Student: The target is a DUF4391 domain-containing protein from Flavobacteriaceae: MNYFQLPSQTIKDKSIPKKAFYEYTTSKQKQLFIDVVDKIKWQYKLASDTINLEGIEVQEIQVFEINLKQKKNIESVLPIIEKAIPYHIIFMISFNDEVMLYTSQKHAHPVNENNSVVDWIFKTDWFNRSLRKYTINLKESLDKIFSDFCFQLSNNSDPGSKKNLKELIEKEQKIQELKNQIIRLEAQIKRTKQFNRKQPLNGTLNQLKIELKSII

The starting nanobody, numbered sequentially like the target, is: DVQLVESGGGLVQPGGSLRLSCAASGFTFSIIAMGWFRQAPGKEREFIGAIIVVIEEAYYAVSEKGRFTISRDNSKNTLYLQMNSLRPEDTAVYYCAATLTASWYMSRPEGMAYWGQGTLVTVSS

This is the structural model for those sequences.
Amino acid sequence: MNYFQLPSQTIKDKSIPKKAFYEYTTSKQKQLFIDVVDKIKWQYKLASDTINLEGIEVQEIQVFEINLKQKKNIESVLPIIEKAIPYHIIFMISFNDEVMLYTSQKHAHPVNENNSVVDWIFKTDWFNRSLRKYTINLKESLDKIFSDFCFQLSNNSDPGSKKNLKELIEKEQKIQELKNQIIRLEAQIKRTKQFNRKQPLNGTLNQLKIELKSII
Amino acid sequence: DVQLVESGGGLVQPGGSLRLSCAASGFTFSIIAMGWFRQAPGKEREFIGAIIVVIEEAYYAVSEKGRFTISRDNSKNTLYLQMNSLRPEDTAVYYCAATLTASWYMSRPEGMAYWGQGTLVTVSS
């Protein structure tokens, strides 16, 4: 069913055969398509010719629904679909009445512009589709539409601030880096027996925790 | 591995029609997009349009909408360009192209990995 309720001009509603992607898969990925994926549908095309809004970095957003036969993690095959389509894709993965949303921000490879590098993955937990927590807001530009959607999926606590996707991703990357450093340092402190070696590590840990708290 | 061979070019009168074909061969089940470009004498290669294979959707340069139609026969791995209402300005070498990776720059020659040798279309009054 139509979760996002987008204008009729954007509707593609085109079934895509699973086998169209098989040649891009490993044996394990192909089996996951066969066993777990029921249907793949290209539901919406968001582009200048469908919404009369332009984009600089985001030229088109395609919205896909992937219905599952069973509620199993298929995130390993979503990059296969993304690699086969040279536009930004928003996935709605569904099983019965539950959905999860998934998208990624990518940029051109700095050496070979024909390739892309994944900057960050934005996704939700599973939720009941009747709750309608997330929207695609068609305003300003395709870049803004996509960044707004990514902000909705993120844990950004300042929704009224300037919404720049690059800044969001840099912030999320820094948060993850700090969390990882804290985990590694806590493990090091736990296995350090000598007080004179442990004390400087605790100082560093406190500074990392202060820094993390300041940017959340 | 991918070989692209165009055919169907030739001499045609203004107002006429031509259908170009591009046969792709080799074991290239990972073709992401196939498209048509043209190059008139003394000009840069110009994008006409392309099809994204898995979604079977054609995209056209803004300037070429209406007269040209791109289609693909997946069973024969053949790309077509139907050209109608031809004009002398359409005289060019027409190139088939393909890419094996998702490229956000499909409309640029740099976004294509493989090229055919081209087929000449001459529209002469």

Tutor: All structures and outcomes here come from a model and its score, with nothing measured in the lab.

Student: With the start as our template, what does I32Y/Y59I do?

Tutor: I32 in CDR1 touches the target's Y24 and A84, while Y59 in CDR2 hydrogen-bonds to target E60 and Q62 and rests against Y87. Computed binding goes down sharply. The model cannot place this nanobody reliably, so neither change can be singled out.

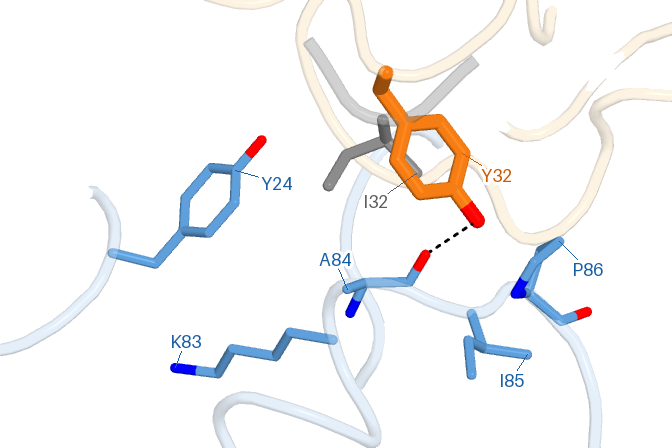
I32Y near target Y24 and A84, with the old side chain gray, the new one orange and target residues blue. The close-ups each come from a single predicted structure, whose polar contacts are dashed; a bond that most other predictions lack is treated as absent in the text.

Student: What about I32K/V54A?

Tutor: I32 shares target A84 with CDR2's V54, which also meets target A20, F21 and I85. The design is inferior by the score. K32 keeps only Y24, A54 keeps only F21, and binder M106 leaves target P86. Thinner hydrophobic packing is the likely cause.

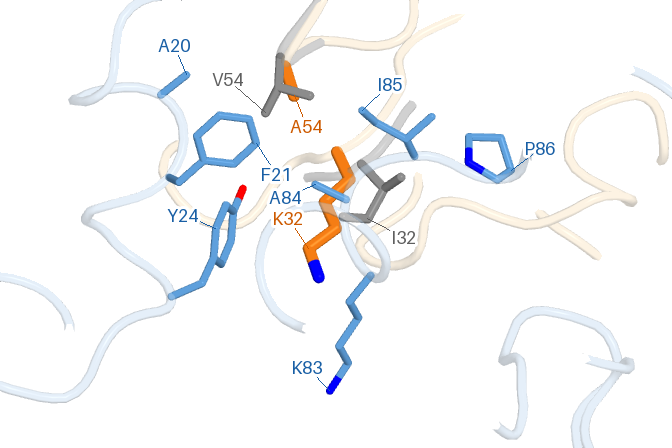
V54A and I32K beside target A20, F21, Y24 and A84.

Student: And S30I/G111D?

Tutor: S30 in CDR1 has a backbone hydrogen bond to target E23 and touches Y24; G111 in CDR3 grazes target N114. By the model, this design is far less likely to bind. I30 touches E23 and Y24 without the hydrogen bond, and D111 finds no lasting partner. Binder Y59 also loses its bonds to target E60 and Q62, suggesting a wider shift.

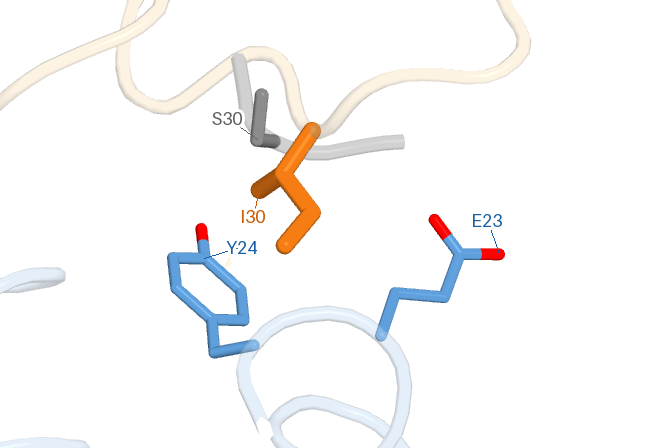
S30I with target E23 and Y24.

Student: How does S30K/W104P fare?

Tutor: It replaces the same serine and CDR3's W104, which lies against target P86, H88, K106 and H107. Computed binding goes up, and this becomes the template. K30 forms a salt bridge with target E23, P104 only brushes P86, and binder T101 settles against target N114. The charge pair may help, or proline may stiffen the loop, but their effects are not separated.

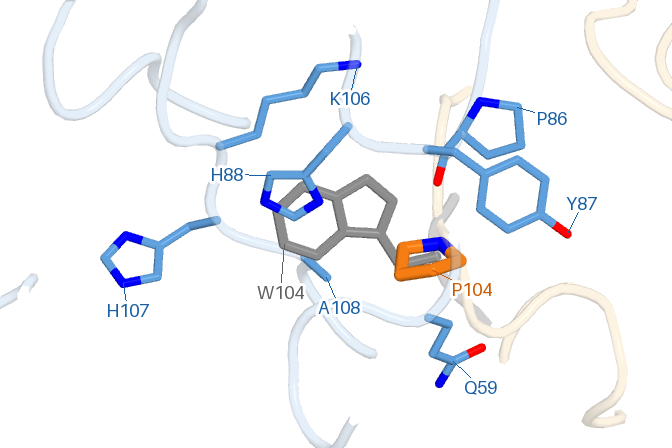
W104P near target P86, H88, K106 and H107.

Student: What happens with V54Y/E56N?

Tutor: In this template's CDR2, V54 sits among target A20, F21, Y24, A84 and I85, and E56 makes a backbone hydrogen bond to target K14. The result is far inferior by the score. N56 preserves that bond, but Y54 retains only A20 and A84, so the ring is probably too large for this spot.

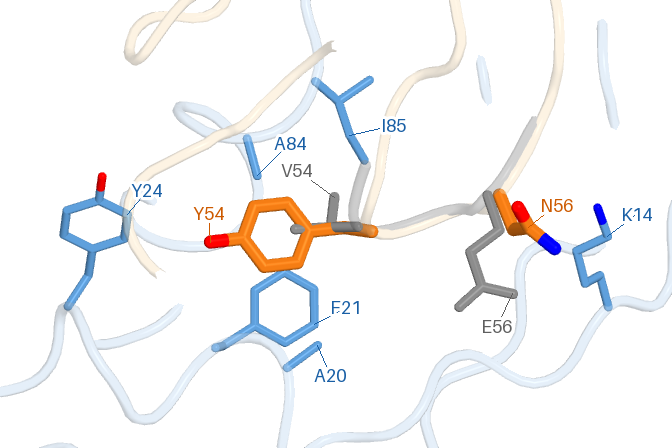
V54Y and E56N with target K14, A20, F21 and A84.

Student: And Y105N alone?

Tutor: Y105 in CDR3 leans on target A108. Computed binding is about level, so the template stays. N105 has no regular partner, which suggests the A108 contact contributes little.

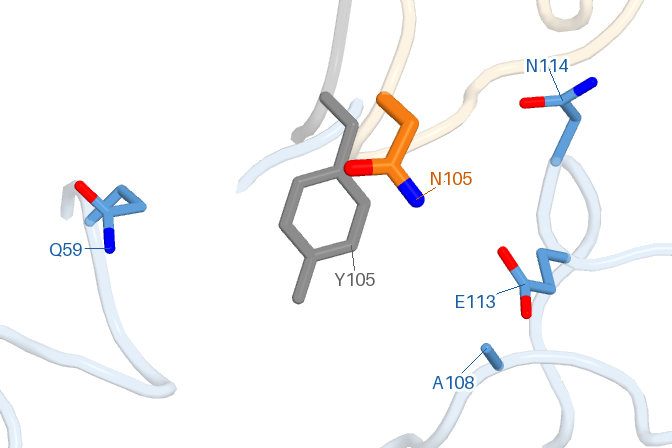
Y105N near target A108, E113 and N114.

Student: What does E57Q/L100N do?

Tutor: E57 in CDR2 forms salt bridges with target K12 and K14 and touches W42; L100 in CDR3 has no consistent contact. The score hardly moves, and neither change is kept. Q57 hydrogen-bonds to K12 and still meets W42, while N100 stays unengaged. The negative charge seems dispensable when the side chain keeps its length.

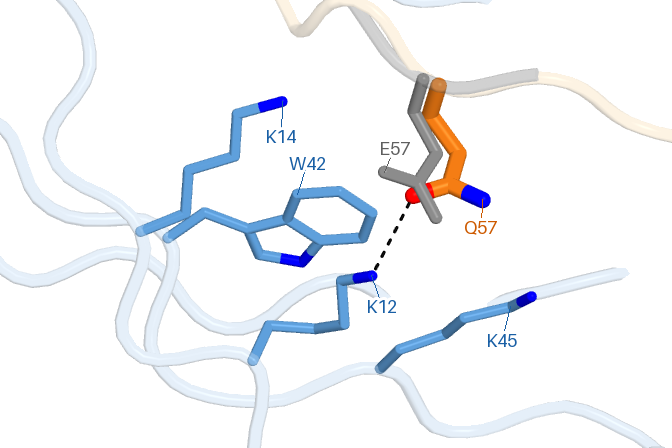
E57Q with target K12, K14 and W42.

Student: How about I52L/E57D?

Tutor: Besides that glutamate, it changes CDR2's I52, which rests on target P86 and Y87. The model makes binding much less likely. L52 keeps both partners, and D57 keeps K12 and W42 but loses K14. Binder V54 and Y59 also lose some packing. Altered branching at 52 or shorter reach at 57 may displace the loop.

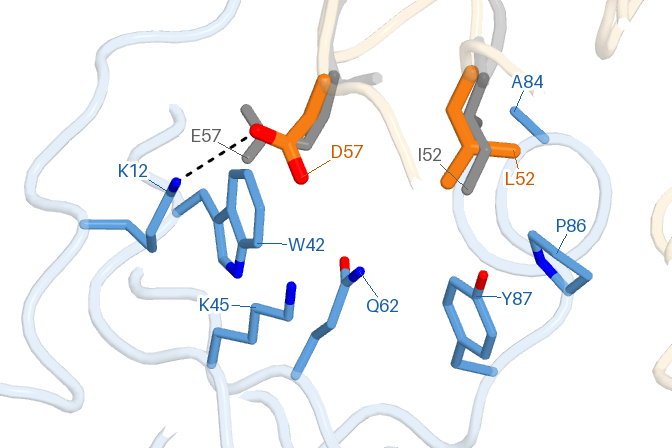
E57D and I52L beside target K12, W42, P86 and Y87.

Student: And I32V/Y59F?

Tutor: I32 touches target Y24 and A84, and Y59 hydrogen-bonds to target E60 and Q62. Computed binding falls steeply. V32 holds the same partners, but F59, lacking the hydroxyl, touches only target Y87, and binder E56 loses its bond to target K14. The missing hydroxyl is a plausible cause, though the smaller valine could contribute.

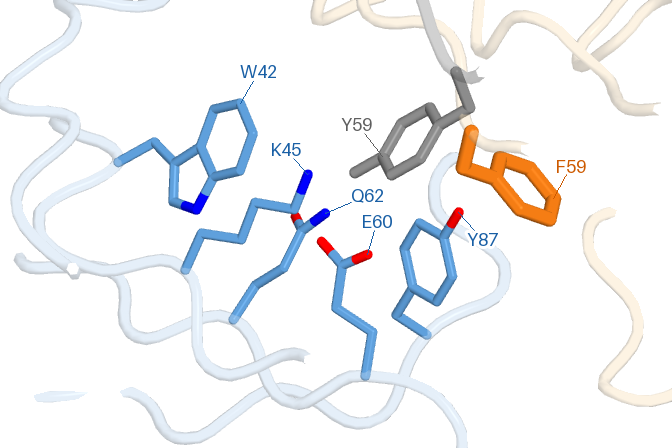
Y59F with target E60, Q62 and Y87.

Student: What comes of T101N/Y105F?

Tutor: These CDR3 residues touch target N114 and A108, respectively. The design is comparable by the score, and the template stands. N101 still meets N114, while F105 moves to target E113, so this region appears accommodating.

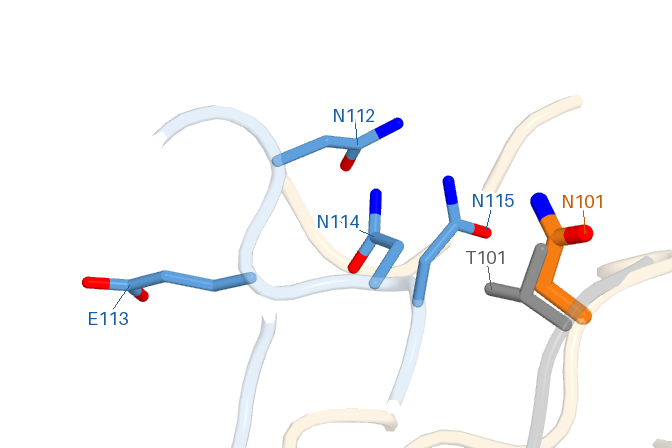
T101N beside target E113, N114 and N115.

Student: And Y105H?

Tutor: Again the tyrosine against target A108 is replaced. Binding is about as likely, by the model, so the change is not kept. H105 makes no persistent contact, and binder K30 loses packing against target E23 and Y24, apparently at little cost.

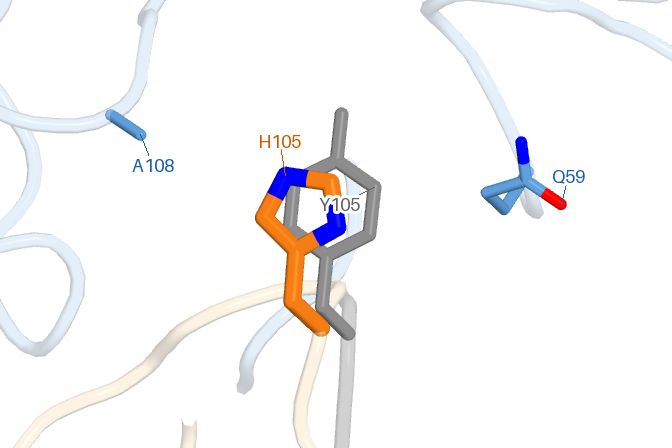
Y105H near target Q59 and A108.

Student: What does A33I do?

Tutor: A33 in CDR1 has no regular contact with the target. This design is superior by the score and becomes the template. I33 reaches target P86, while binder A102 shifts from target K83 to A84 and binder T101 leaves target N114. The larger hydrophobic side chain probably fills a gap beside the proline ring.

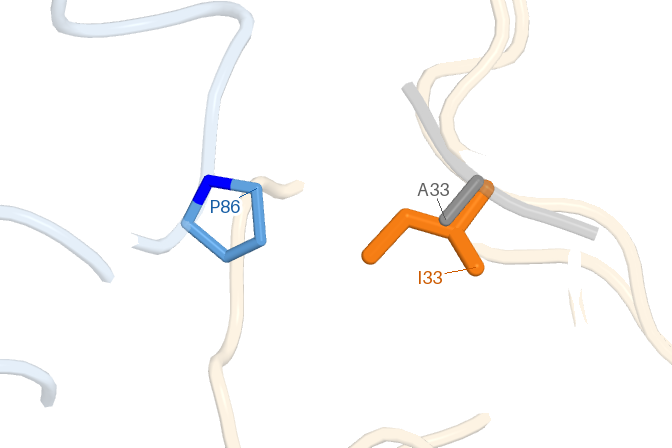
A33I beside target P86.

Student: Then what about I33P?

Tutor: That replaces the isoleucine touching target P86, and computed binding drops a long way. P33 loses the contact, and binder K30, I32 and V54 each lose some packing, despite new contacts at binder I31 and A102. Proline's constrained backbone may reshape CDR1.

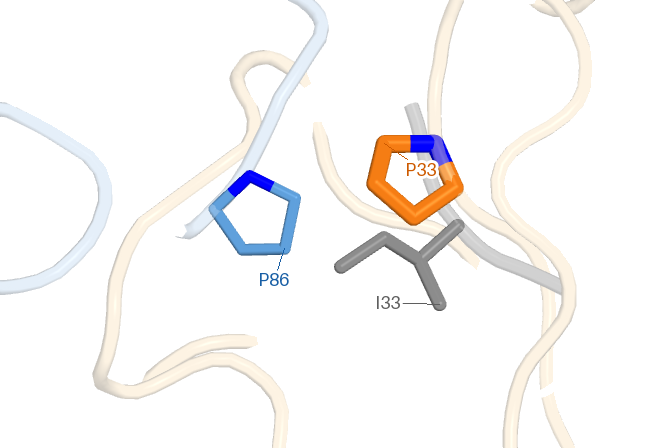
I33P beside target P86.

Student: How does I32Y/I55F compare?

Tutor: I32 lies against target Y24 and A84. I55 in CDR2 touches target I16, W42 and I85, with a backbone hydrogen bond to K14. By the score, the design is greatly inferior. Y32 adds target K83 and F55 adds target Q62 and F64, but binder V54, E56 and E57 all lose contacts. The rings may gain their reach by displacing neighbours.

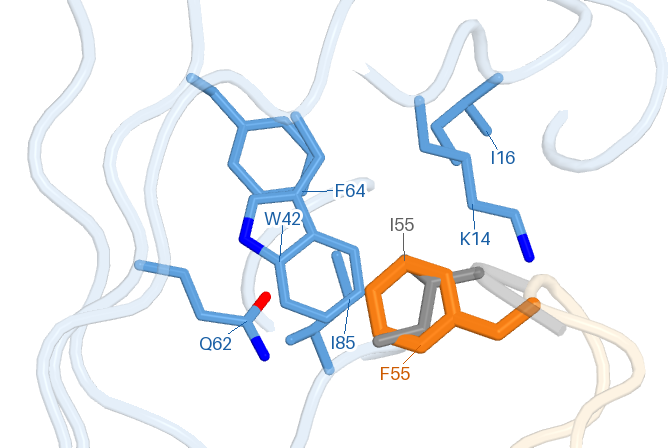
I55F among target I16, W42, Q62, F64 and I85.

Student: And Y105V?

Tutor: In the current template, Y105 only skims target A108. Computed binding is essentially unchanged, and the tyrosine stays. V105 brushes target E113 and N114, again suggesting a permissive position. The K30 salt bridge and I33's contact with target P86 also disappear, so the contacts do not fully explain the tie.

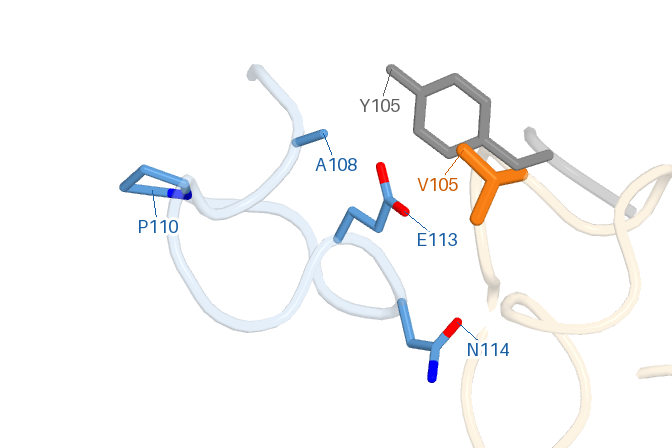
Y105V near target A108, E113 and N114.

Student: What about M106Y/G111V?

Tutor: In CDR3, M106 touches target Y87, while G111 now lacks a partner. The design is more likely to bind, by the model, and becomes the template. Y106 lies against target P86 and Y87 and hydrogen-bonds to Y87, and binder P104 closes onto P86. V111 stays unengaged, so the tyrosine is the likelier contributor, although valine could affect the loop's shape.

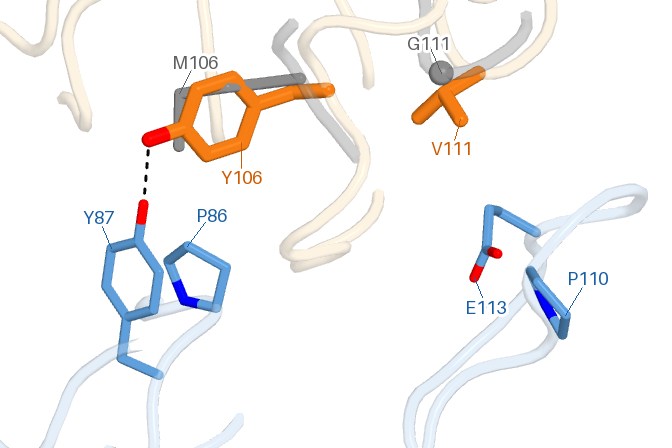
M106Y and G111V with target P86, Y87, P110 and E113.

Student: And I55V/Y106W?

Tutor: I55 contacts target K14, I16, W42 and I85, and Y106 contacts target P86 and Y87. Computed binding goes far down. Both new residues keep the same partners and hydrogen bonds, so the contacts do not explain it. A looser fit at 55 or crowding at 106 is possible.

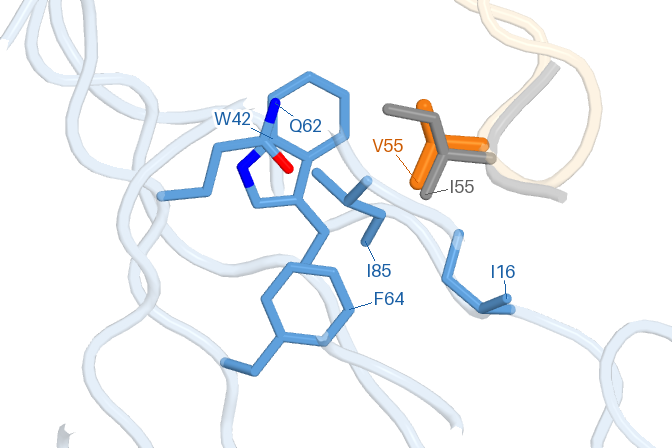
I55V among target I16, W42, F64 and I85.

Student: Which design is best overall?

Tutor: The template carrying S30K/A33I/W104P/M106Y/G111V, which is far superior to the start by the score and has a confidently predicted interface: DVQLVESGGGLVQPGGSLRLSCAASGFTFKIIIMGWFRQAPGKEREFIGAIIVVIEEAYYAVSEKGRFTISRDNSKNTLYLQMNSLRPEDTAVYYCAATLTASPYYSRPEVMAYWGQGTLVTVSS

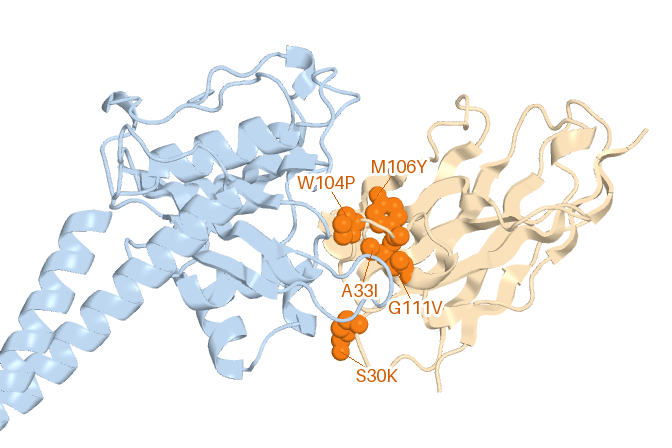
The whole final complex, with the target pale blue, the binder pale orange and side chains that differ from the start as orange spheres.

Student: So what does this target want from a binder?

Tutor: The predictions favor close hydrophobic cover of the target's A84 to Y87 stretch and its neighbours. On the binder, that means branched aliphatic side chains: I32 and V54 against target Y24 and A84, I33 and I52 against target P86, and I55 against target I16, W42 and I85. Only I33 has its benefit isolated by a single change.

They also favor binder tyrosines at 59, bonding to target E60 and Q62, and at 106, bonding to target Y87. Binder 55 and 56 hold target K14 through backbone hydrogen bonds, and 57 accepts glutamate or glutamine beside target K12. Lysine at 30, near target E23, is favored together with proline at 104, while 105 tolerates varied side chains.

The predictions argue against proline at binder 33. Judging from paired changes only, they also discourage aromatic rings at 32, 54 and 55, lysine at 32, leucine at 52, shorter side chains at 54, 55 and 57, and losing the hydroxyl at 59.